# Fitting a nanobody to a bacterial AB hydrolase surface

The surface covered by this nanobody was a patch of helices, loops and neighbouring strands on a bacterial AB hydrolase-1 domain-containing protein, with aromatic and aliphatic side chains lying among charged and polar ones. All structures and binding outcomes described here were computed rather than measured.

Target sequence: MTFKYIDRNYRDSVVIIPGWATDYRIFNCLDLDFNYFLPVDFSPFCFKKDLLAELRRNKVKKISLFGWSLGGFVAVEFAGRHPDIINELILVSIRKKYERGEIAAIRKYLKRNKKGYLYKFYKQCFSNREEMQWFRENLLEDYYKKFNLNYLLKTLEYLEKAEINPELLNGIERIKIIHGEHDRIAPMQEAIDIKSVLTHSKFICIKDAGHMPFSKENFNKFL

Starting nanobody sequence: QVQLVESGGGLAQAGGSLRLSCAASGRTRFIFLMAWFRQPPGKEREFVAAGDKFGVKTYYADSVKGRFTISRDNAKNTVYLQMNSLKPEDTAVYYCAASTKGESYKPEEYAYWGQGTQVTVSS

Numbering runs sequentially along each chain rather than following an antibody scheme. At the start, the binder's CDR1 loop lay against target Cys29, Glu130, Glu131 and Trp134. CDR2 covered the target around Tyr24 and Leu38, and the CDR3 backbone met target Asn138. Each trial was built on and compared with the best design up to that point, called the working design.

## Trial 1: E103D

E103D left the ranking about the same and was not kept. Binder Glu103, in CDR3, had no steady contact with the target. The shorter aspartate sat near target Asp142, a pairing of like charges with no evident net cost.

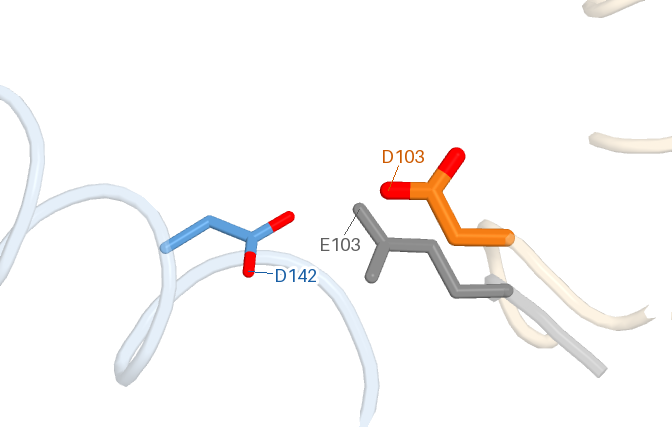
E103D beside target Asp142, with the old side chain gray, the new one orange and the target blue. In every panel, a dashed line is a polar contact in that particular model; the description keeps to bonds found in a majority of the models.

## Trial 2: R29L+F32M+K101H

R29L+F32M+K101H ranked lower and was dropped. In CDR1, Arg29 had formed a salt bridge with target Glu131, while Phe32 rested against target Trp134, Asn138 and Leu139. Lys101 in CDR3 had bonded to target Asn138 through its backbone. The variant could not be placed reliably. Losing a charge pair or an aromatic ring may have hurt, but the effects could not be separated.

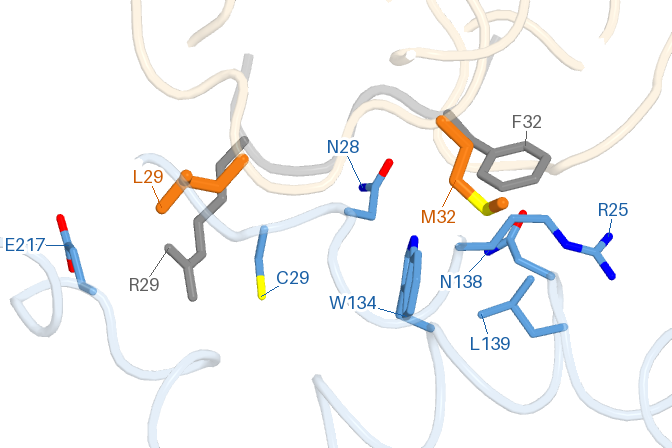
R29L and F32M with target residues including Cys29, Trp134, Asn138 and Glu217.

## Trial 3: R29Y

With R29Y alone, the modelled interaction got weaker, so arginine stayed. Besides its salt bridge, binder Arg29 had lain against target Cys29 and Glu217 and hydrogen-bonded to the backbone of target Ser215. The tyrosine variant had no dependable pose, but a flexible, positive side chain probably suited this acidic neighbourhood better than a neutral ring.

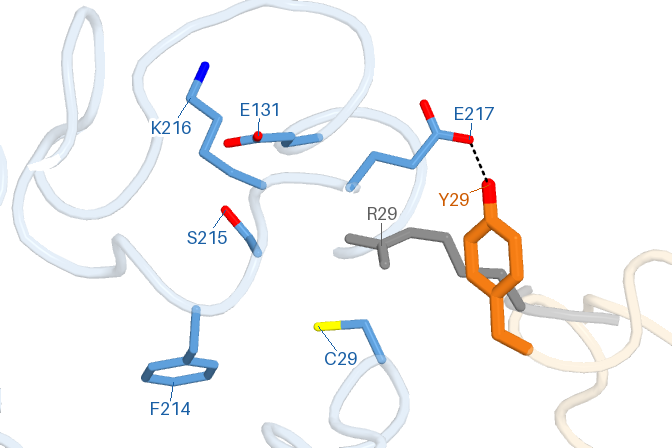
R29Y among target residues including Cys29, Glu131, Ser215 and Glu217.

## Trial 4: I31Y+D52L+G55P

I31Y+D52L+G55P came out far behind in the prediction and was discarded. The backbone of binder Ile31 had bonded to target Asn28. In CDR2, Asp52 had hydrogen-bonded to target Tyr24, and Gly55 had grazed target Lys4. Leucine cannot make aspartate's bond, and proline restricts a backbone that glycine leaves free. Either could have mattered, though the variant's placement was too uncertain to tell.

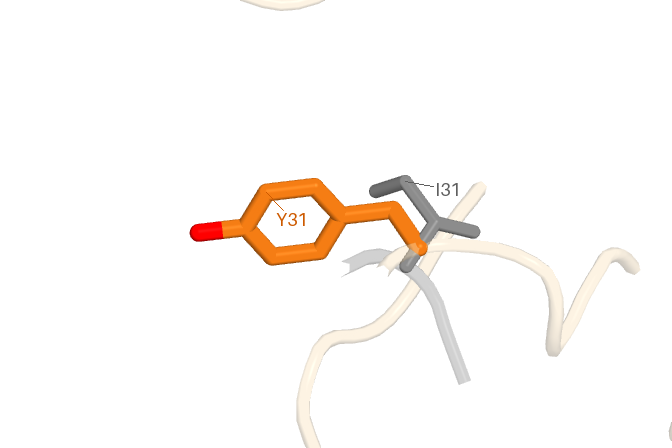
I31Y, with the variant laid onto the earlier pose and no target residue close enough to draw.

## Trial 5: F54H

F54H ranked far lower and was rejected. Phe54, in CDR2, had nestled among target Tyr24, Phe27, Asn28, Tyr36 and Leu38. Histidine is smaller and more polar, so it probably matched this largely hydrophobic pocket poorly. No trustworthy pose emerged to confirm that.

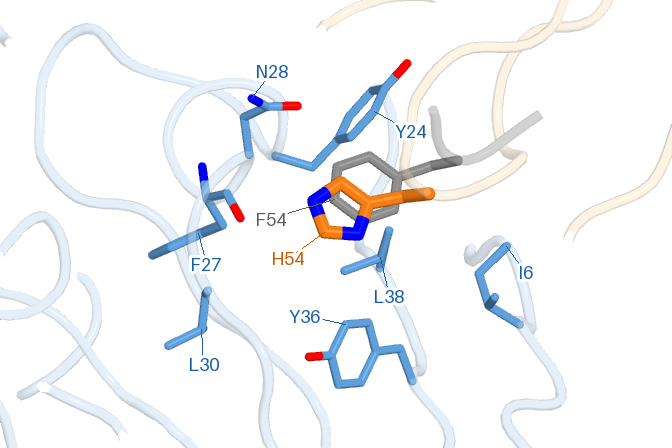
F54H with target residues including Tyr24, Phe27, Tyr36 and Leu38.

## Trial 6: G102T+E103D

G102T+E103D made the modelled interaction much stronger and became the working design. Gly102 in CDR3 had offered only a backbone hydrogen bond to target Asn138. Threonine leaned against target Arg25 and hydrogen-bonded to both Asp142 and the Asn138 backbone. Binder position 103 had no steady contact before or after.

Nearby, binder Phe32 left target Trp134 and gained contact with Asn28, while binder Lys57 no longer sat close to the like-charged target Arg25. Since E103D alone had changed little, threonine was the likely source of the gain, perhaps by filling space that glycine left empty.

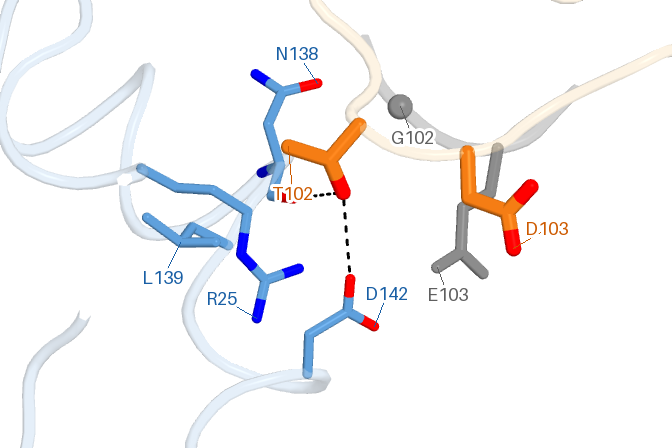
G102T and E103D with target Arg25, Asn138, Leu139 and Asp142.

## Trial 7: V56T

V56T fell far behind in the prediction, and valine was retained. Val56 in CDR2 had touched target Lys4, Tyr24 and Val40. Threonine lost the Val40 contact and formed a hydrogen bond to Tyr24, while binder Asp52 lost its own bond to that tyrosine. Binder Phe54 also lost contact with target Ile6 and Tyr36. Exchanging a methyl for a hydroxyl apparently unsettled the surrounding packing.

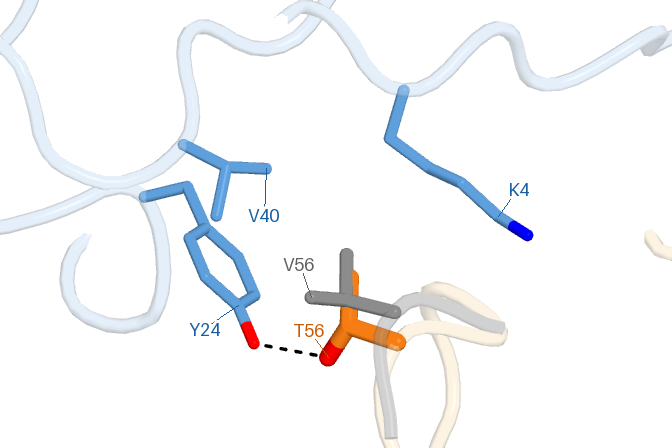
V56T beside target Lys4, Tyr24 and Val40.

## Trial 8: F30W+K57E+T100S

F30W+K57E+T100S ranked much lower and was set aside. Phe30 in CDR1 had contacted target Cys29, Glu130, Glu131 and Trp134. Tryptophan lost Glu130, and its backbone bonded to target Asn28 instead of Trp134. The salt bridges from binder Arg27 and Arg29 both disappeared.

In CDR3, serine only brushed target Trp134 and Asn138, where Thr100 had made hydrogen bonds. Binder position 57 remained marginal. The bulkier ring may have displaced CDR1, but no single substitution could be blamed.

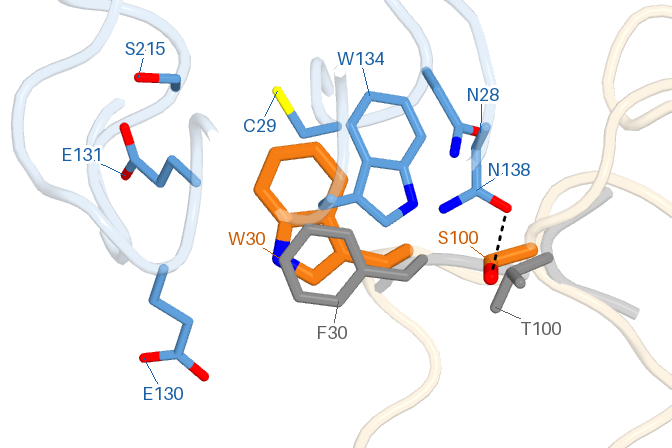
F30W and T100S with target residues including Glu130, Glu131, Trp134 and Asn138.

## Trial 9: F54Y

The modelled interaction got much weaker with F54Y, which was not kept. The binder's new tyrosine still met target Ile6, Tyr24, Tyr36 and Leu38, lost contact with Asn28, and hydrogen-bonded to the Phe27 backbone. These modest changes did not readily explain so large a drop. Burying the hydroxyl may have cost more than its bond returned.

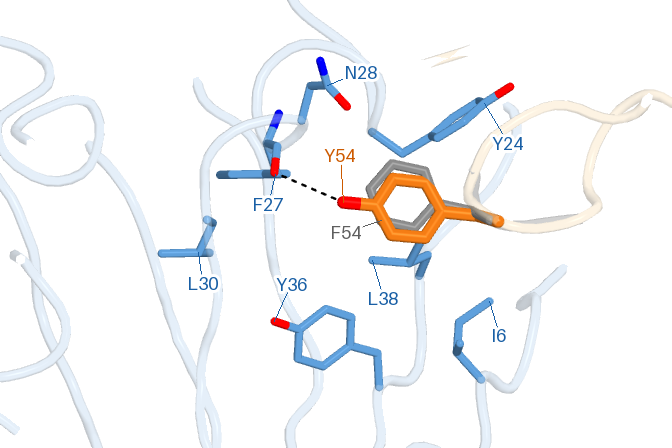
F54Y with target residues including Ile6, Tyr24, Phe27, Tyr36 and Leu38.

## Trial 10: F32H+V56R+T102I

F32H+V56R+T102I came out far behind in the prediction and was dropped. Binder Phe32 had rested on target Arg25 and Asn28, and histidine made that position more polar. Arginine put a long, positive side chain where binder Val56 had met target Lys4, and isoleucine removed the hydroxyl of binder Thr102. Crowding or charge repulsion was plausible, but no reliable pose showed either.

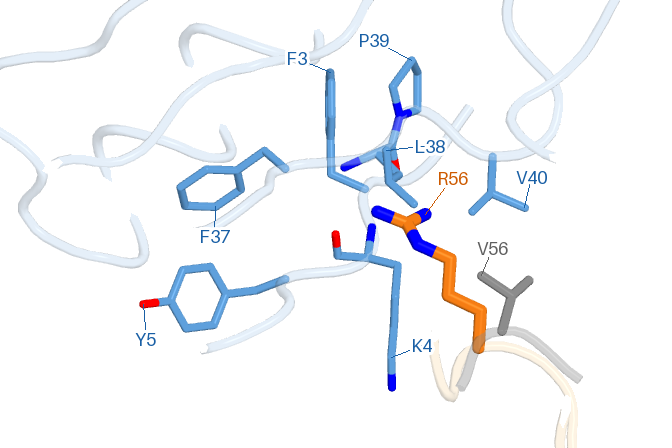
V56R, with the variant laid onto the earlier pose, near target residues including Lys4, Leu38 and Val40.

## Trial 11: F32L+V56F

F32L+V56F ranked far lower, leaving the working design unchanged. The binder lost the ring that had lain against target Arg25 and Asn28, and gained one where valine had fitted beside target Lys4, Tyr24 and Val40. The resulting pose was uncertain. Position 56 may have had little spare room, although the loss of Phe32 could also explain the result.

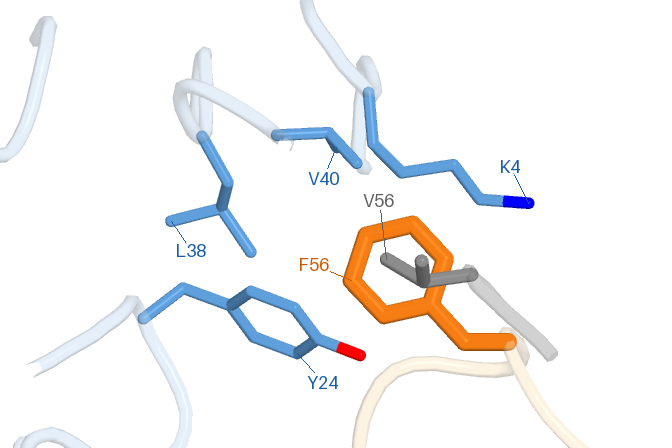
V56F beside target Lys4, Tyr24, Leu38 and Val40.

## Trial 12: T102V+A111D

T102V+A111D came out about level in the prediction and was not adopted. Binder Val102 gave up threonine's hydrogen bonds and its contact with target Arg25, settling against target Asn138 and Leu139 instead. Position 111 in CDR3 had no steady contact either way. Valine and threonine have similar shapes, so a small branched side chain may have mattered more here than the hydrogen bonds.

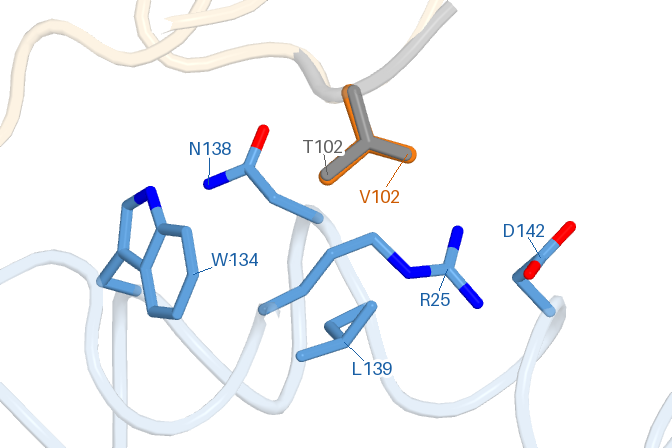
T102V with target Arg25, Trp134, Asn138, Leu139 and Asp142.

## Trial 13: Y105I

Y105I ranked higher and was carried forward. Neither tyrosine nor isoleucine at this CDR3 position touched the target consistently, so the contacts did not explain the gain. An indirect effect on loop shape was one possibility.

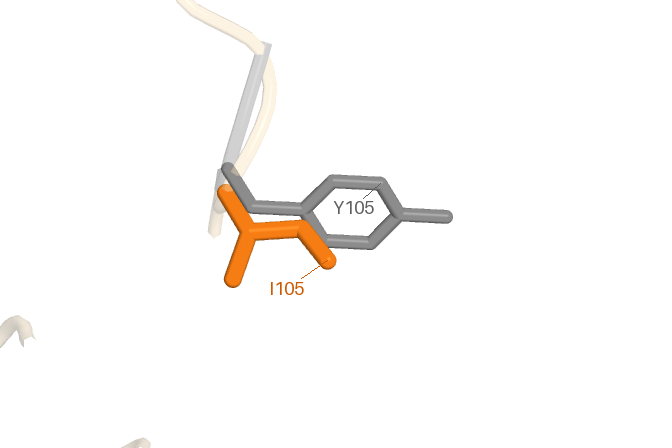
Y105I, with no target residue close enough to draw.

## Trial 14: R29S+D52Y+T102K

R29S+D52Y+T102K greatly weakened the modelled interaction and was discarded. It replaced a polar contact in every loop: binder Arg29 had paired with target Glu131, binder Asp52 with target Tyr24, and binder Thr102 with target Asp142. Lysine might in principle have paired with that aspartate, but the variant had no reliable placement, and the individual effects remained unknown.

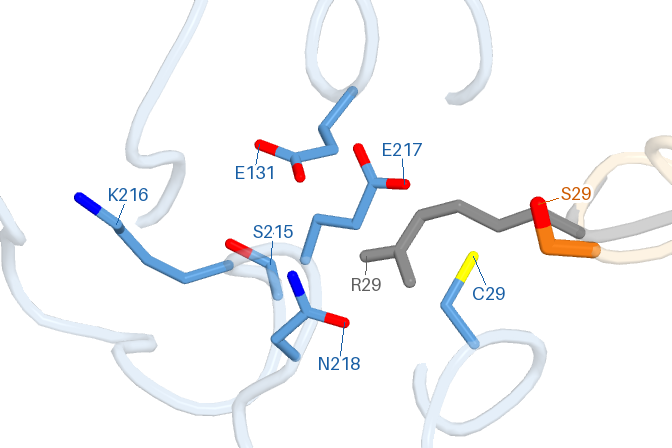
R29S, with the variant laid onto the earlier pose, near target residues including Cys29, Glu131 and Glu217.

## Trial 15: F54E

F54E ranked far lower, and phenylalanine stayed. The binder's ring had been surrounded by target Ile6, Tyr24, Phe27, Asn28, Tyr36 and Leu38. The glutamate variant could not be positioned with confidence, probably because this pocket offered little compensation for stripping water from a charged group.

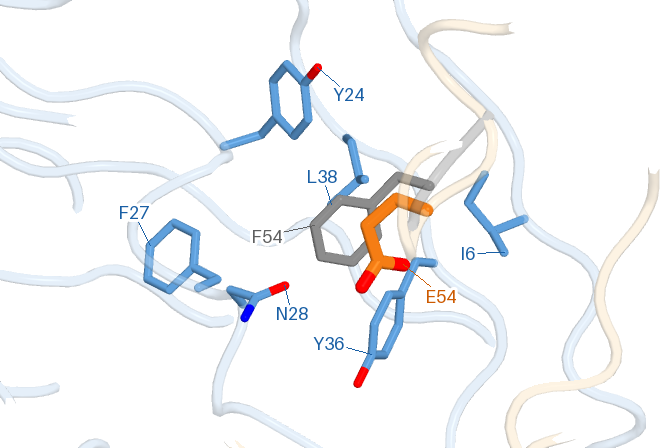
F54E among target Ile6, Tyr24, Phe27, Asn28, Tyr36 and Leu38.

## Trial 16: F30T

F30T came out behind in the prediction and was not kept. Binder Phe30 had spanned target Cys29, Glu130, Glu131 and Trp134, whereas threonine made only a backbone hydrogen bond to target Asn28. The salt bridge between binder Arg27 and target Glu130 also vanished, suggesting that the ring helped seat this part of CDR1.

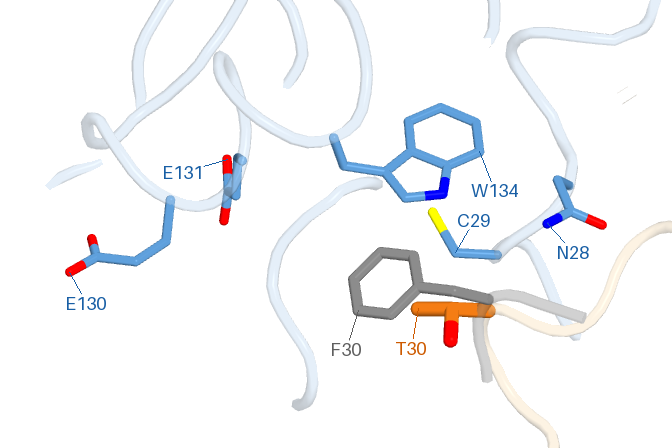
F30T with target Asn28, Cys29, Glu130, Glu131 and Trp134.

## Trial 17: L33M+T100Y+A111G

With L33M+T100Y+A111G, the modelled interaction got stronger, and all three substitutions were kept. Like the threonine before it, binder Tyr100 lay against target Trp134 and bonded to it through its own backbone, but it lacked the bond to target Asn138. Binder positions 33, in CDR1, and 111 had no steady contacts before or after.

Elsewhere, binder Lys53 gained a hydrogen bond to target Asn28, and binder Thr102 gained one to target Arg25 along with contact to Trp134. The loops may have settled more closely, though no single substitution could be credited.

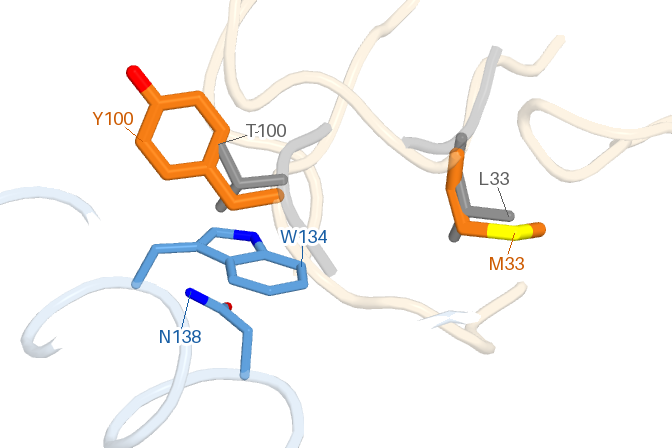
T100Y and L33M with target Trp134 and Asn138.

## What the predictions favor on this target

The best design overall came from trial 17 and carried L33M+T100Y+G102T+E103D+Y105I+A111G. It ranked far higher than the starting nanobody, and its interface was predicted with confidence.

Final nanobody sequence: QVQLVESGGGLAQAGGSLRLSCAASGRTRFIFMMAWFRQPPGKEREFVAAGDKFGVKTYYADSVKGRFTISRDNAKNTVYLQMNSLKPEDTAVYYCAASYKTDSIKPEEYGYWGQGTQVTVSS

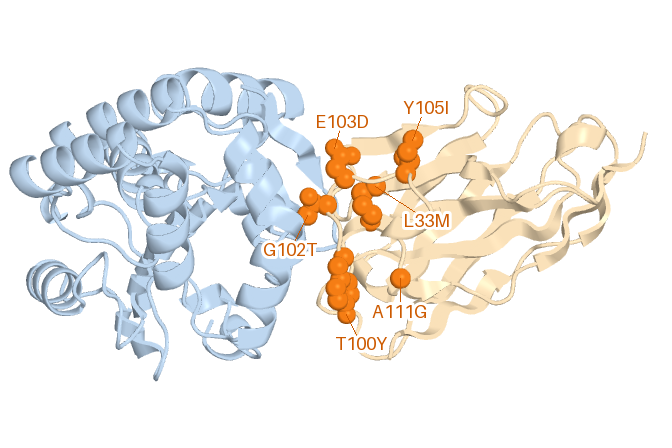
The final complex, with the target pale blue, the binder pale orange and side chains that differ from the start as orange spheres.

In CDR2, the predictions favor closely fitted nonpolar side chains: Phe54 in the pocket around target Tyr24, Tyr36 and Leu38, and Val56 beside target Val40. In CDR1, they favor a positive Arg29 near target Glu131 and a phenylalanine at position 30 against target Trp134. Binder Arg27, Phe32, Asp52 and Lys53 also made contacts, but none was tested alone.

In CDR3, they favor a small branched residue at 102, either threonine or apparently valine, near target Asn138 and Leu139. Binder Tyr100 was compatible with the target's Trp134 surface, and Ile105 helped without any steady contact.

The predictions argue against polar or charged replacements for binder Phe54, a polar replacement for Val56, shrinking Phe30, and removing the charge of Arg29. A new hydrogen bond is not enough reason to disturb nonpolar packing here: F54Y and V56T each made one, and both ranked far lower.